Reshaping a nanobody against a Pseudomonadota toxin

The nanobody covers a patch of the toxin where the end of a helix runs into a loop, next to a strand and a second loop. The patch mixes hydrophobic and aromatic side chains with charged ones. The target is a toxin from Pseudomonadota, possibly just one domain of it. All structures and effects here come from comparing computed models, and none is measured.

Target sequence: MGKYRLSKAAEHDLIGIALFGDEHFGIEQSNRYRDQLKQRFSMLAEHPLFYPAVDHIRPGYRRSVCGVHSIFYRIDGENVEIMRILKKQDPEKQL

Starting nanobody: QVQLVESGGGSVQAGGSLRLSCAASGSTLSSYSLGWFRQAPGKEREGVAALNGKTGTAYYADSVKGRFTVSLDNAKNTVYLQMNSLKPEDTALYYCAAPRPVRLPGGGSRWFQYWGQGTQVTVSA

Predicted complex (target, then binder):
Amino acid sequence: MGKYRLSKAAEHDLIGIALFGDEHFGIEQSNRYRDQLKQRFSMLAEHPLFYPAVDHIRPGYRRSVCGVHSIFYRIDGENVEIMRILKKQDPEKQL
Amino acid sequence: QVQLVESGGGSVQAGGSLRLSCAASGSTLSSYSLGWFRQAPGKEREGVAALNGKTGTAYYADSVKGRFTVSLDNAKNTVYLQMNSLKPEDTALYYCAAPRPVRLPGGGSRWFQYWGQGTQVTVSA
């Protein structure tokens, strides 16, 4: 089983999610949501083929919906790279 | 080559239980990711449960969490899906899957997914 890493774009996405969540839902709920996303990243590293490929959106990408976000990731050898974390309604705008 | 053979499907009334089996040959399951997927008529195939064969840690889709349990019998090289409290929306063709890393000649690895042929589960209201 491999490990995960975040792309620079996904790091920025996660920071934006944290700032929005802290401001609109409070720090405790925002932290719980971020933990949910991080738990999903770990799950994707263990089971990289569990969620479908979305080659029609971006070749080599796969998509896992978590909460109100789509997690776009790719498989890099035995590891997983988290490419973007985008709201479900707008996955194709920011790839 | 890895071969996967599912069994245990059938018809059951809502609230009932079934246990699916997936026997593997050509590779041991205990070191790799294992998964159960399903496909209902007119819908895309979806992941149901996954198991880390080495650690025994399981993941479940939200729609089945608390009702389904995945497990591995190392001696029989067989993965099971215990399905309890079945609902009509669980009606689907169920597949087991075994992703394997395959080494490339120049180094590195590529994942390949082996699939079974599926077993039908039908849940009546």
């Amino acid at each position: 089983m491999g490990k995960y890493r975040l792309s620079k774009a996904a790091e920025h996405d996660l920071i934006g999610i944290a700032l929005f969540g802290d401001e609109h839902f409070g720090i405790e709920q925002s932290n719980r949501y971020r933990d949910q996303l991080k738990q999903r990243f770990s799950m994707l590293a263990e089971h990289p083929l569990f969620y479908p490929a979305v080659d029609h959106i971006r070749p080599g990408y796969r998509r896992s919906v978590c909460g109100v976000h789509s997690i776009f990731y790719r498989i890099d050898g035995e590891n997983v790279e988290i490419m973007r974390i985008l709201k479900k309604q707008d996955p194709e705008k920011q790839l | 080559q890895v071969q996967l053979v599912e069994s245990g499907g059938g018809s059951v009334q809502a609230g009932g239980s079934l246990r699916l089996s997936c026997a593997a040959s050509g590779s041991t399951l205990s070191s790799y990711s294992l998964g159960w997927f399903r496909q209902a008529p007119g819908k895309e195939r979806e992941g149901v449960a996954a198991l880390n064969g080495k650690t025994g840690t399981a993941y479940y889709a939200d729609s089945v969490k608390g009702r389904f349990t995945v497990s591995l019998d190392n001696a029989k090289n067989t993965v099971y899906l215990q399905m309890n409290s079945l609902k009509p929306e669980d009606t689907a063709l169920y597949y087991c899957a075994a992703p394997r890393p395959v080494r490339l000649p120049g180094g590195g690895s590529r994942w390949f997914q082996y699939w079974g042929q599926g077993t039908q589960v039908t849940v009546s209201a």

Numbering runs sequentially along each chain, not by an antibody scheme. At the start, the binder's Ser33 in CDR1 hydrogen bonds to the target's His47, and framework Phe37 rests against the target's Phe50. In CDR2, Ala50 touches the target's His47 and Phe50, while Tyr59 hydrogen bonds to its Arg40 and Tyr51 and lies against its Met43 and Phe50. In CDR3, Pro101 meets the target's Glu78, Trp111 covers its Pro48, Leu49 and Ile75, and Gln113 touches its Leu49.

Every swap is in the binder. Each trial is built on the running best, initially the starting nanobody, and compared with it.

Q: Trial 1 makes R100A and P101V in CDR3. What happens?

A: Predicted binding is unchanged, and neither swap is kept. Position 100 has no steady target contact as arginine or alanine. Valine gives up Pro101's contact with the target's Glu78, which suggests that this contact contributes little.

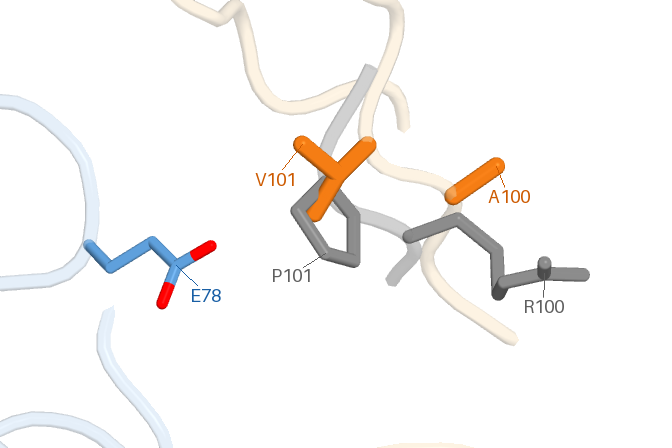
P101V and R100A near the target's Glu78, with old side chains gray, new ones orange and target residues blue. In every panel, a dashed line is a polar contact in that particular model; the discussion ignores those that don't recur across predictions.

Q: Trial 2 pairs P101V with S109T, also in CDR3. How does it compare?

A: Again predicted binding stays level, so the starting design remains the running best. Val101 touches the target's Met1 and Glu78, and Thr109 hydrogen bonds to Glu78, which serine only grazed. The binder's Ser33 trades its bond to the target's His47 for one to Glu46, and Tyr59 loses its hold on the target's Arg40 and Phe50. Gains and losses may cancel.

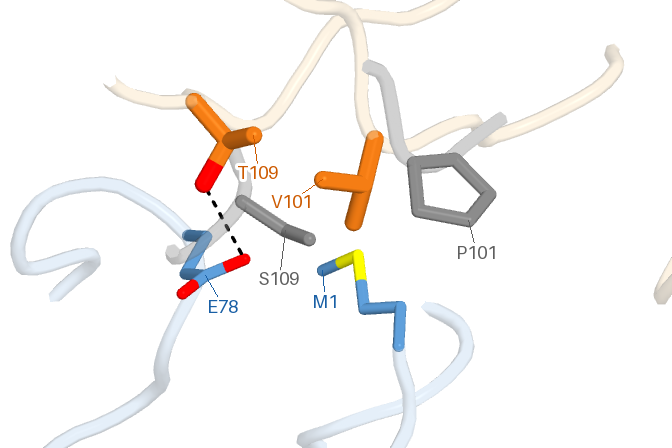
P101V and S109T near the target's Met1 and Glu78, with the old binder laid onto the new pose.

Q: What do S33Y in CDR1, N52V in CDR2 and F112Y in CDR3 do in trial 3?

A: They are predicted to diminish binding greatly and are dropped. Tyr33 touches the target's Met1 instead of hydrogen bonding to His47. Val52 presses against the target's Met43 and Glu46, where asparagine only brushed Glu46 and His47, and position 112 still just skims its Leu49. New bonds from the binder's backbone to His47 and Glu46 do not rescue the design. Larger or less polar side chains may fit poorly here, though no swap is isolated.

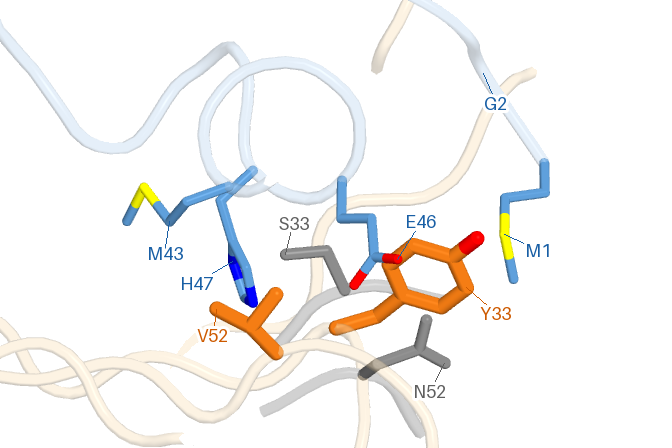
S33Y and N52V near the target's Met1, Met43, Glu46 and His47.

Q: Trial 4 combines K54R in CDR2 with P101V and G106D in CDR3. What is the effect?

A: Predicted binding is improved, and all three swaps enter the running best. Arg54 grazes the target's Met1, whereas lysine had no steady contact. Val101 meets the target's Glu78 as proline did, and position 106 has no steady partner before or after. These contacts do not explain the gain.

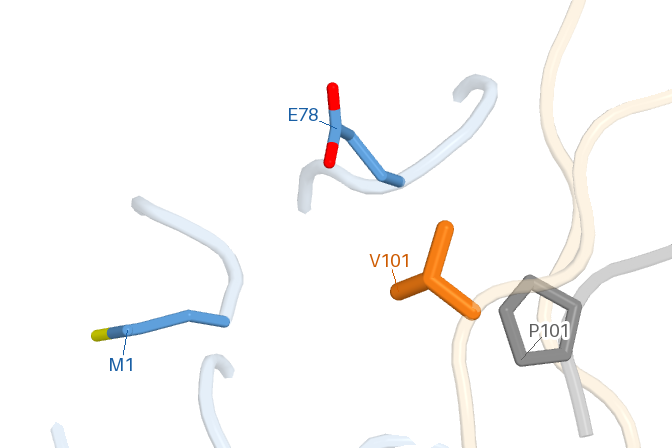
P101V near the target's Met1 and Glu78.

Q: How do S31R in CDR1 and P99A in CDR3 fare in trial 5?

A: The pair is predicted to boost binding and is carried forward. Position 31 makes no lasting contact either way, and position 99 moves from brushing the target's His47 to brushing Leu49. The binder's Ser109 now settles against the target's Gly77. Removing proline's backbone constraint might let CDR3 adjust, or arginine might suit the nearby acidic residues from a distance, but the trial cannot separate these ideas.

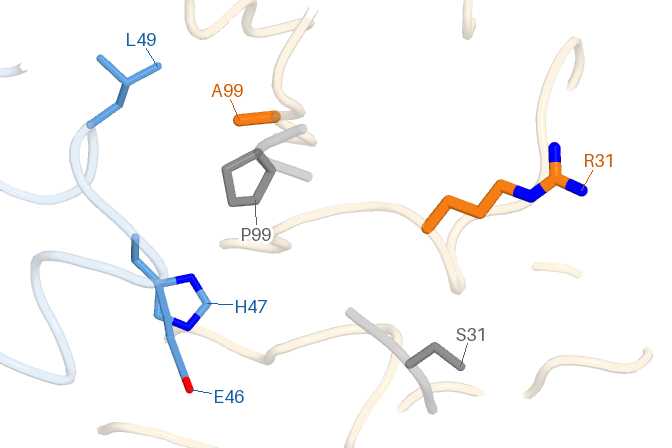
P99A and S31R with the target's Glu46, His47 and Leu49.

Q: Trial 6 makes N52H and R54A in CDR2. What follows?

A: Predicted binding is sharply reduced, and both are discarded. His52 lies against the target's Glu46, which asparagine only skimmed, and Ala54 loses the faint touch on the target's Met1. As in trial 3, closer contact from position 52 accompanies a loss. The ring may crowd the site, although losing the arginine could also matter.

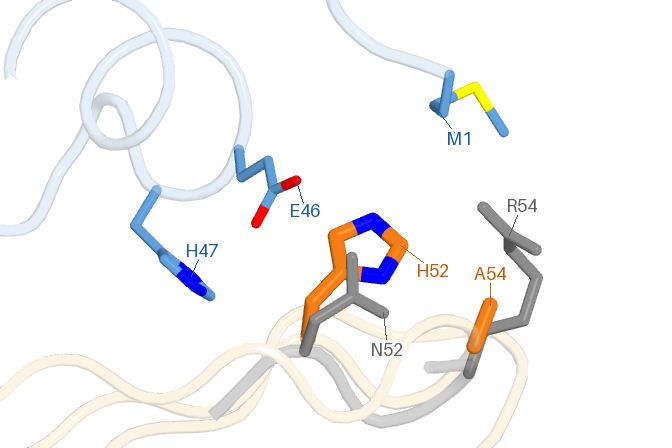
N52H and R54A near the target's Met1, Glu46 and His47.

Q: What comes of S109T and Q113M, both in CDR3, in trial 7?

A: They leave predicted binding unchanged and are not kept. Thr109 touches the target's Gly77 more lightly than serine did and brushes Glu78. Met113 meets the target's Leu49 just as glutamine did, so a side chain of similar length seems enough, polar or not. The binder's Ser33 loses a bond to the target's Glu46 backbone, present in the running best, at no evident cost.

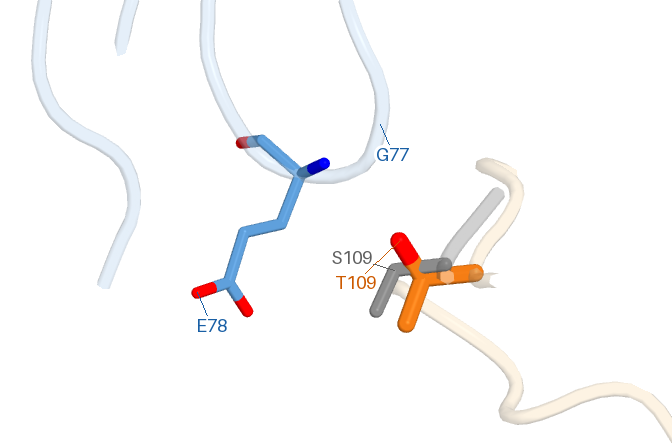
S109T beside the target's Gly77 and Glu78.

Q: Trial 8 brings together N52Y, Y59F and Q113S. How does the design respond?

A: The set is predicted to impair binding severely and is dropped. Phe59 keeps a ring against the target's Arg40, Met43 and Phe50 and touches Tyr51, but without the hydroxyl it cannot hydrogen bond to Arg40 or Tyr51. Tyr52 brings bulk against the target's His47, the shorter Ser113 hardly reaches its Leu49, and the binder's Ser109 leaves Gly77. Any of these could contribute.

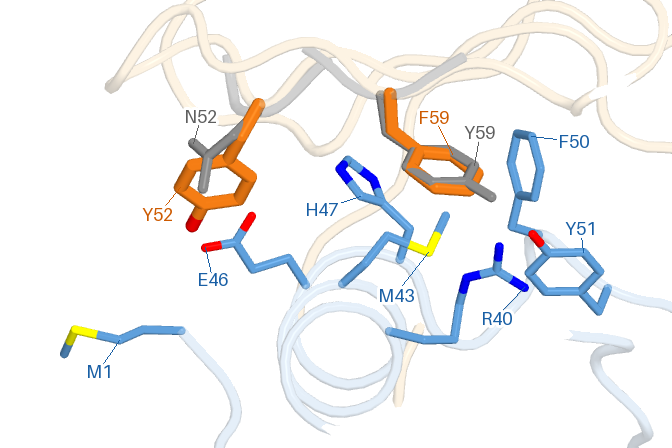
Y59F and N52Y with the target's Arg40, Met43, His47, Phe50 and Tyr51.

Q: What about S33G in CDR1 with L51E in CDR2, in trial 9?

A: Predicted binding falls steeply, so the running best stands. Glycine has no hydroxyl, and Ser33's bonds to the target's His47 and Glu46 backbone disappear. Position 51 only grazes His47 either way, but it usually faces into a nanobody's fold, where a charge could be disruptive. A new bond from the binder's Trp111 to the target's Gly77 backbone does not compensate.

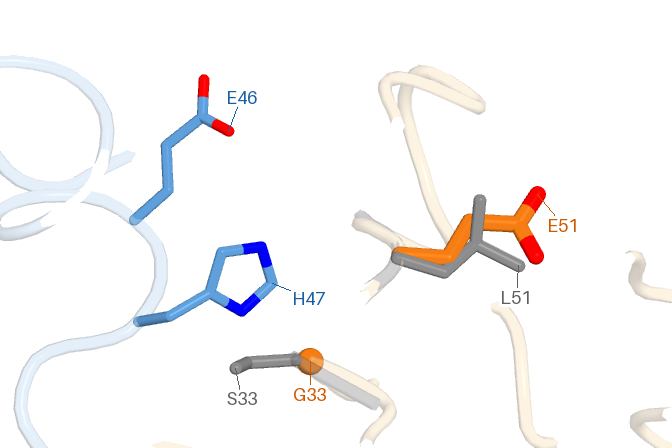
S33G and L51E near the target's Glu46 and His47.

Q: Trial 10 makes A50G and Y59D in CDR2 and S109D in CDR3. What is the result?

A: Predicted binding is greatly reduced, and none is kept. The model cannot place this variant reliably, so its contacts are unknown. The swaps remove the methyl group that met the target's His47 and Phe50 and the ring that covered its Met43 and Phe50. They also put an acid close to the target's acidic Glu78. Lost packing and repulsion are both plausible causes.

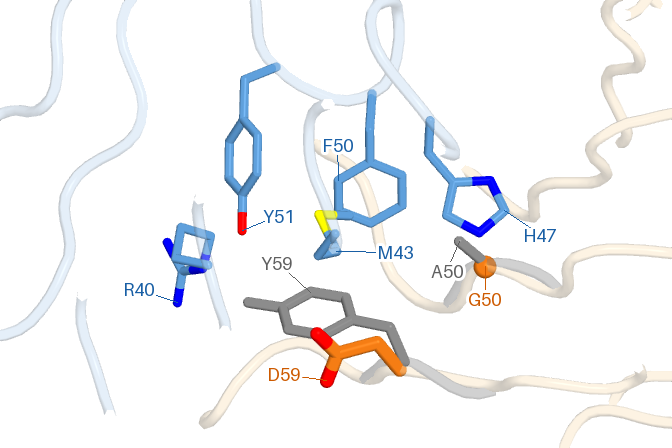
Y59D and A50G near the target's Arg40, Met43, His47, Phe50 and Tyr51, with the variant laid onto the earlier design's pose.

Q: In trial 11, what do S33Y and N52Y do together?

A: They are predicted to diminish binding heavily and are rejected. No trustworthy pose emerges here either. In the running best, both positions hold small polar side chains beside the target's Glu46 and His47, and there is probably too little room for a pair of tyrosine rings.

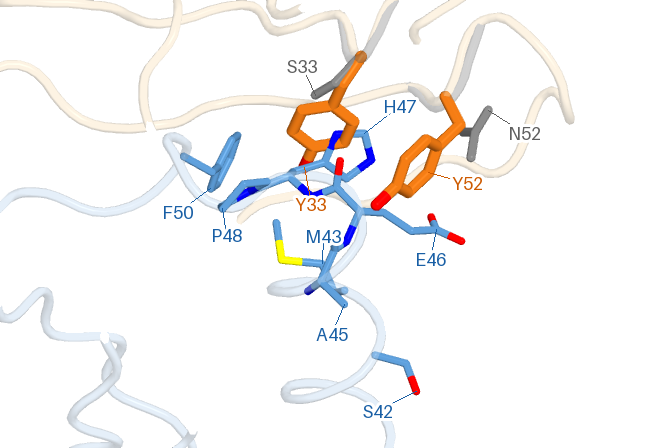
S33Y and N52Y near the target's Glu46, His47 and Pro48, with the variant laid onto the earlier design's pose.

Q: Trial 12 changes CDR3 with R100G, G108A and S109T. How does it fare?

A: Predicted binding holds steady, and the swaps are left behind. Positions 100 and 108 have no lasting target contact before or after, and Thr109 skims the target's Gly77 and Glu78. The binder's Ser33 loses its bond to the target's Glu46 backbone but sits closer against His47. This part of CDR3 appears tolerant.

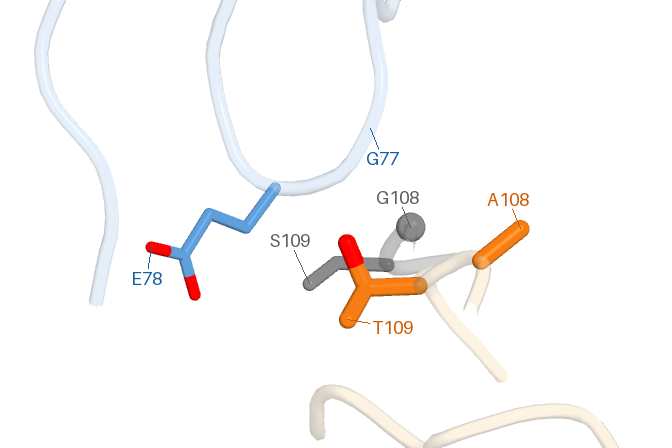
S109T and G108A near the target's Gly77 and Glu78.

Q: What happens in trial 13, with S33L, S109N and W111S?

A: Predicted binding is much reduced, and the set is dropped. The binder's Trp111 had covered the target's Pro48 and Leu49 and hydrogen bonded to its Glu78 backbone, while serine just brushes Leu49 and Arg62. Leu33 exchanges serine's hydrogen bonds for contact with Pro48 and Leu49, and Asn109 has no steady partner. The binder shifts, gaining bonds to the target's Glu46 and Arg62, but its Phe37 leaves the target's Phe50 and its Gln113 leaves Leu49. The large indole ring may have been anchoring the pose.

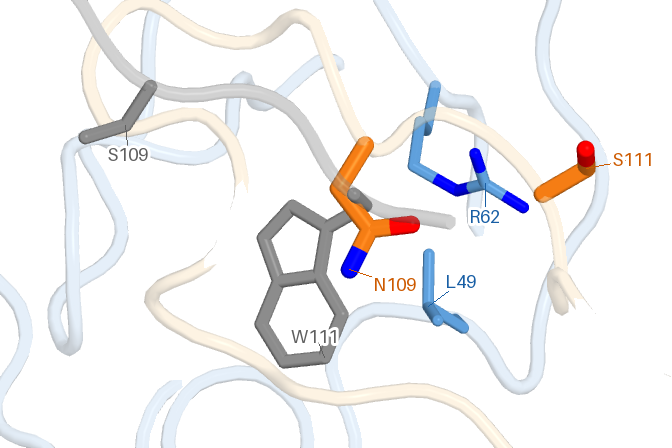
W111S and S109N near the target's Leu49 and Arg62, with the old binder laid onto the new pose.

Q: Trial 14 combines L34W in CDR1, R54Y in CDR2 and W111T in CDR3. What is the effect?

A: The combination is predicted to impair binding strongly and is not kept. Thr111 only grazes the target's Leu49 and Arg62, while Trp34 and Tyr54 lose their predecessors' faint contacts. Again the binder shifts: CDR2 forms bonds to the target's Glu46, Ser33 loses its own bonds, and Phe37 comes off the target's Phe50. The resemblance to trial 13 points toward the shared loss of Trp111.

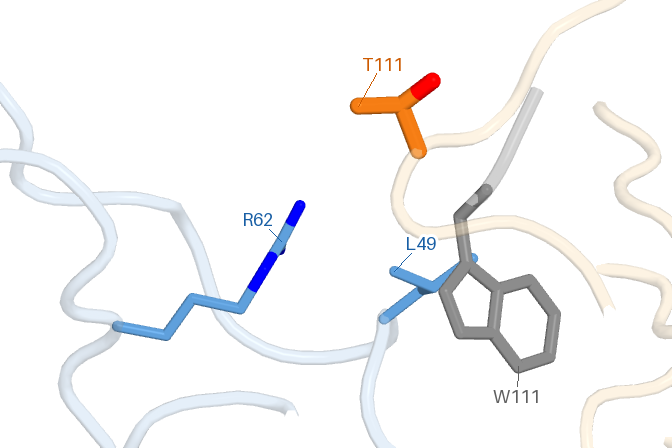
W111T near the target's Leu49 and Arg62, with the old binder laid onto the new pose.

Q: Trial 15 makes L34Y and W111Y. How does it compare?

A: Predicted binding is reduced, though less steeply, and both swaps are discarded. Tyr111 hydrogen bonds to the target's Asp55 instead of covering Pro48 and Leu49, and Tyr34 has no steady contact. The pose moves, again costing Ser33's bonds and Phe37's contact with the target's Phe50. An aromatic ring alone may not replace tryptophan, though bulk at the normally inward-facing position 34 could share the blame.

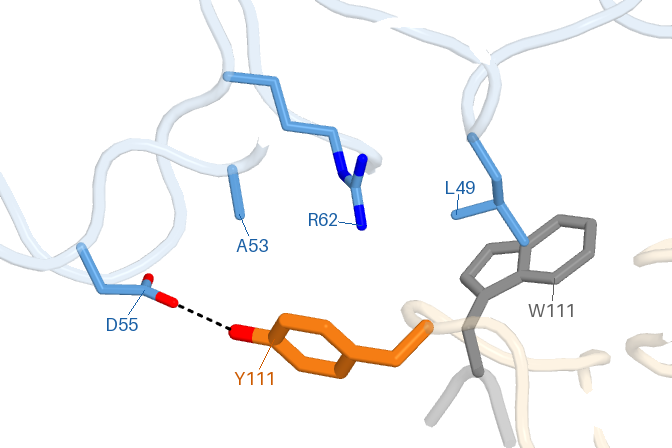
W111Y with the target's Leu49, Asp55 and Arg62, and the old binder laid onto the new pose.

Q: What do V101P and F112K in CDR3 do in trial 16?

A: They are predicted to improve binding and join the running best. The restored Pro101 meets the target's Glu78 as valine did, and position 112 has no steady contact as phenylalanine or lysine. The binder's Ser33 loses its bond to the target's Glu46 backbone, and Ser109 eases away from Gly77. The contacts leave the gain unexplained, though a change in loop shape or charge is possible.

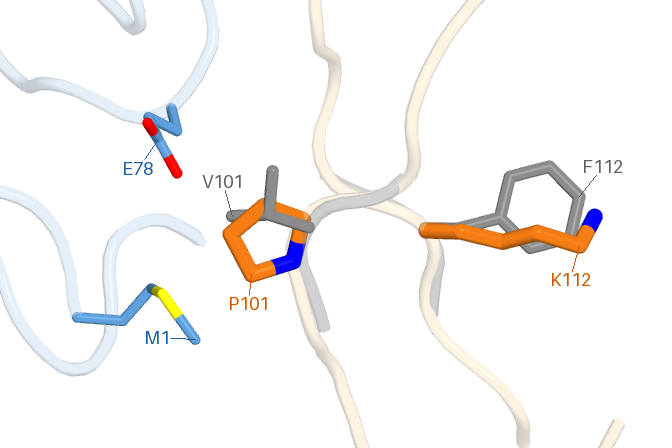
V101P and F112K with the target's Met1 and Glu78.

Q: Trial 17 makes L34F, A50L and Y59D. What follows?

A: Predicted binding drops sharply, and none carries forward. Asp59 keeps only the contact with the target's Met43, losing tyrosine's bonds to Arg40 and Tyr51 and its contact with Phe50. Aspartate is probably too short to span this surface. Leu50 reaches the same target residues as alanine, His47 and Phe50, and Phe34 loses leucine's light touch on His47. Their added bulk may also hurt.

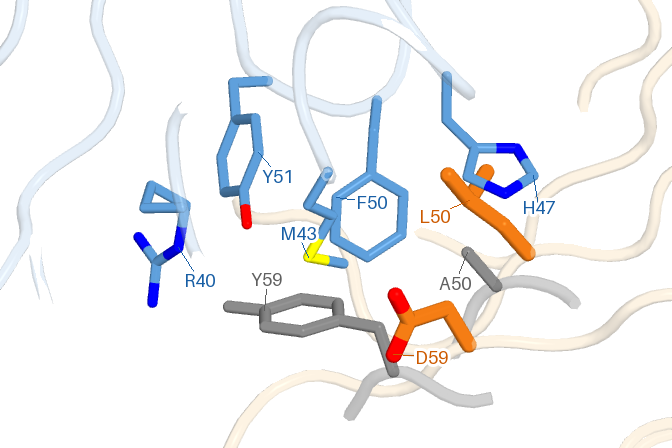
Y59D and A50L near the target's Arg40, Met43, His47, Phe50 and Tyr51.

Q: How do Y59W, P101K and W111Y fare in trial 18?

A: They are predicted to diminish binding substantially and are dropped. Trp59 retains most of tyrosine's contacts, including the bond to the target's Tyr51, but not the bond to Arg40. Lys101 adds a bond to the target's Glu78 backbone, while Tyr111 loses tryptophan's bond there and touches only Pro48. The binder's Ser33 also lets go of the target's His47. Even aromatic replacements seem unable to reproduce the original fit.

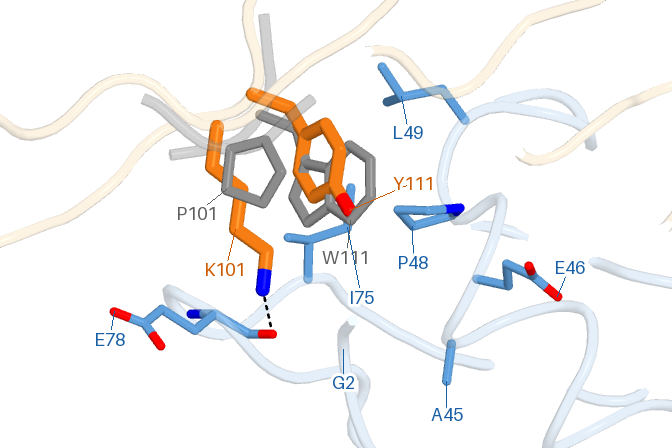
W111Y and P101K near the target's Pro48, Leu49, Ile75 and Glu78.

Q: Trial 19 makes S109Q and R110A in CDR3. What is the result?

A: Predicted binding is unchanged, and the running best stays. The longer Gln109 lies against the target's Gly77 and Glu78, which serine only brushed, and position 110 skims Gly77 either way. Extra contact at this edge appears to add little.

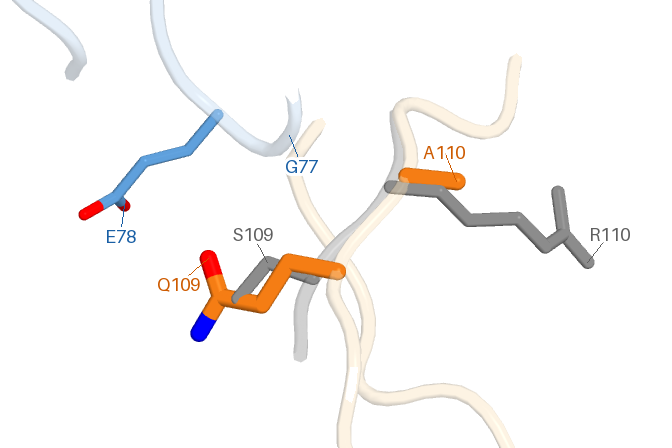
S109Q and R110A beside the target's Gly77 and Glu78.

The best design overall comes from trial 16, and its predicted binding is greatly improved over the start, with a confidently modelled interface. It carries S31R, K54R, P99A, G106D and F112K, with position 101 back to proline.

Final nanobody: QVQLVESGGGSVQAGGSLRLSCAASGSTLSRYSLGWFRQAPGKEREGVAALNGRTGTAYYADSVKGRFTVSLDNAKNTVYLQMNSLKPEDTALYYCAAARPVRLPDGGSRWKQYWGQGTQVTVSA

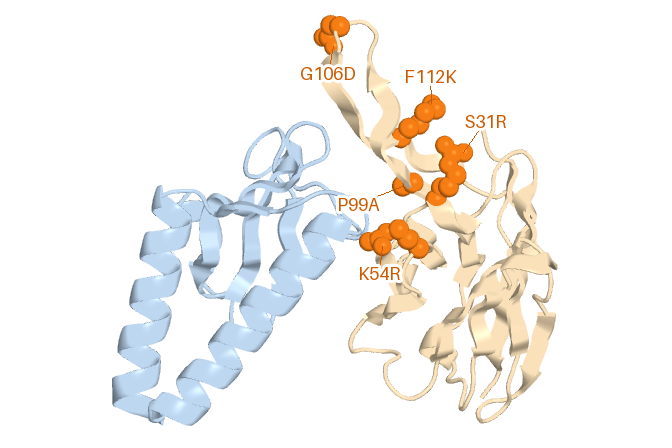
The whole final complex, with the target pale blue, the binder pale orange and side chains that differ from the start as orange spheres.

The predictions favor keeping the original contact residues on the target's loop from His47 to Tyr51, though every trial combines swaps and each preference is therefore an inference. They favor tryptophan at binder position 111, covering the target's Pro48 and Leu49 and bonding to its Glu78 backbone. They favor tyrosine at 59, with its ring on the target's Met43 and Phe50 and its hydroxyl available to Arg40 and Tyr51. Around the target's His47, they favor small side chains at the binder's Ser33, Ala50 and Asn52. The binder's Phe37, never swapped, rests on the target's Phe50, and either glutamine or methionine at 113 can reach Leu49.

Binder positions 100, 101 and 108 to 110 tolerate some variation. The predicted gains come with swaps at the margins of the interface, for reasons the contacts leave largely open. The predictions argue against replacing Trp111 or Tyr59, removing Ser33's hydroxyl, adding bulk at 33, 34 or 52, or putting a charge at 51. New hydrogen bonds elsewhere do not make up for losing the central fit in these models.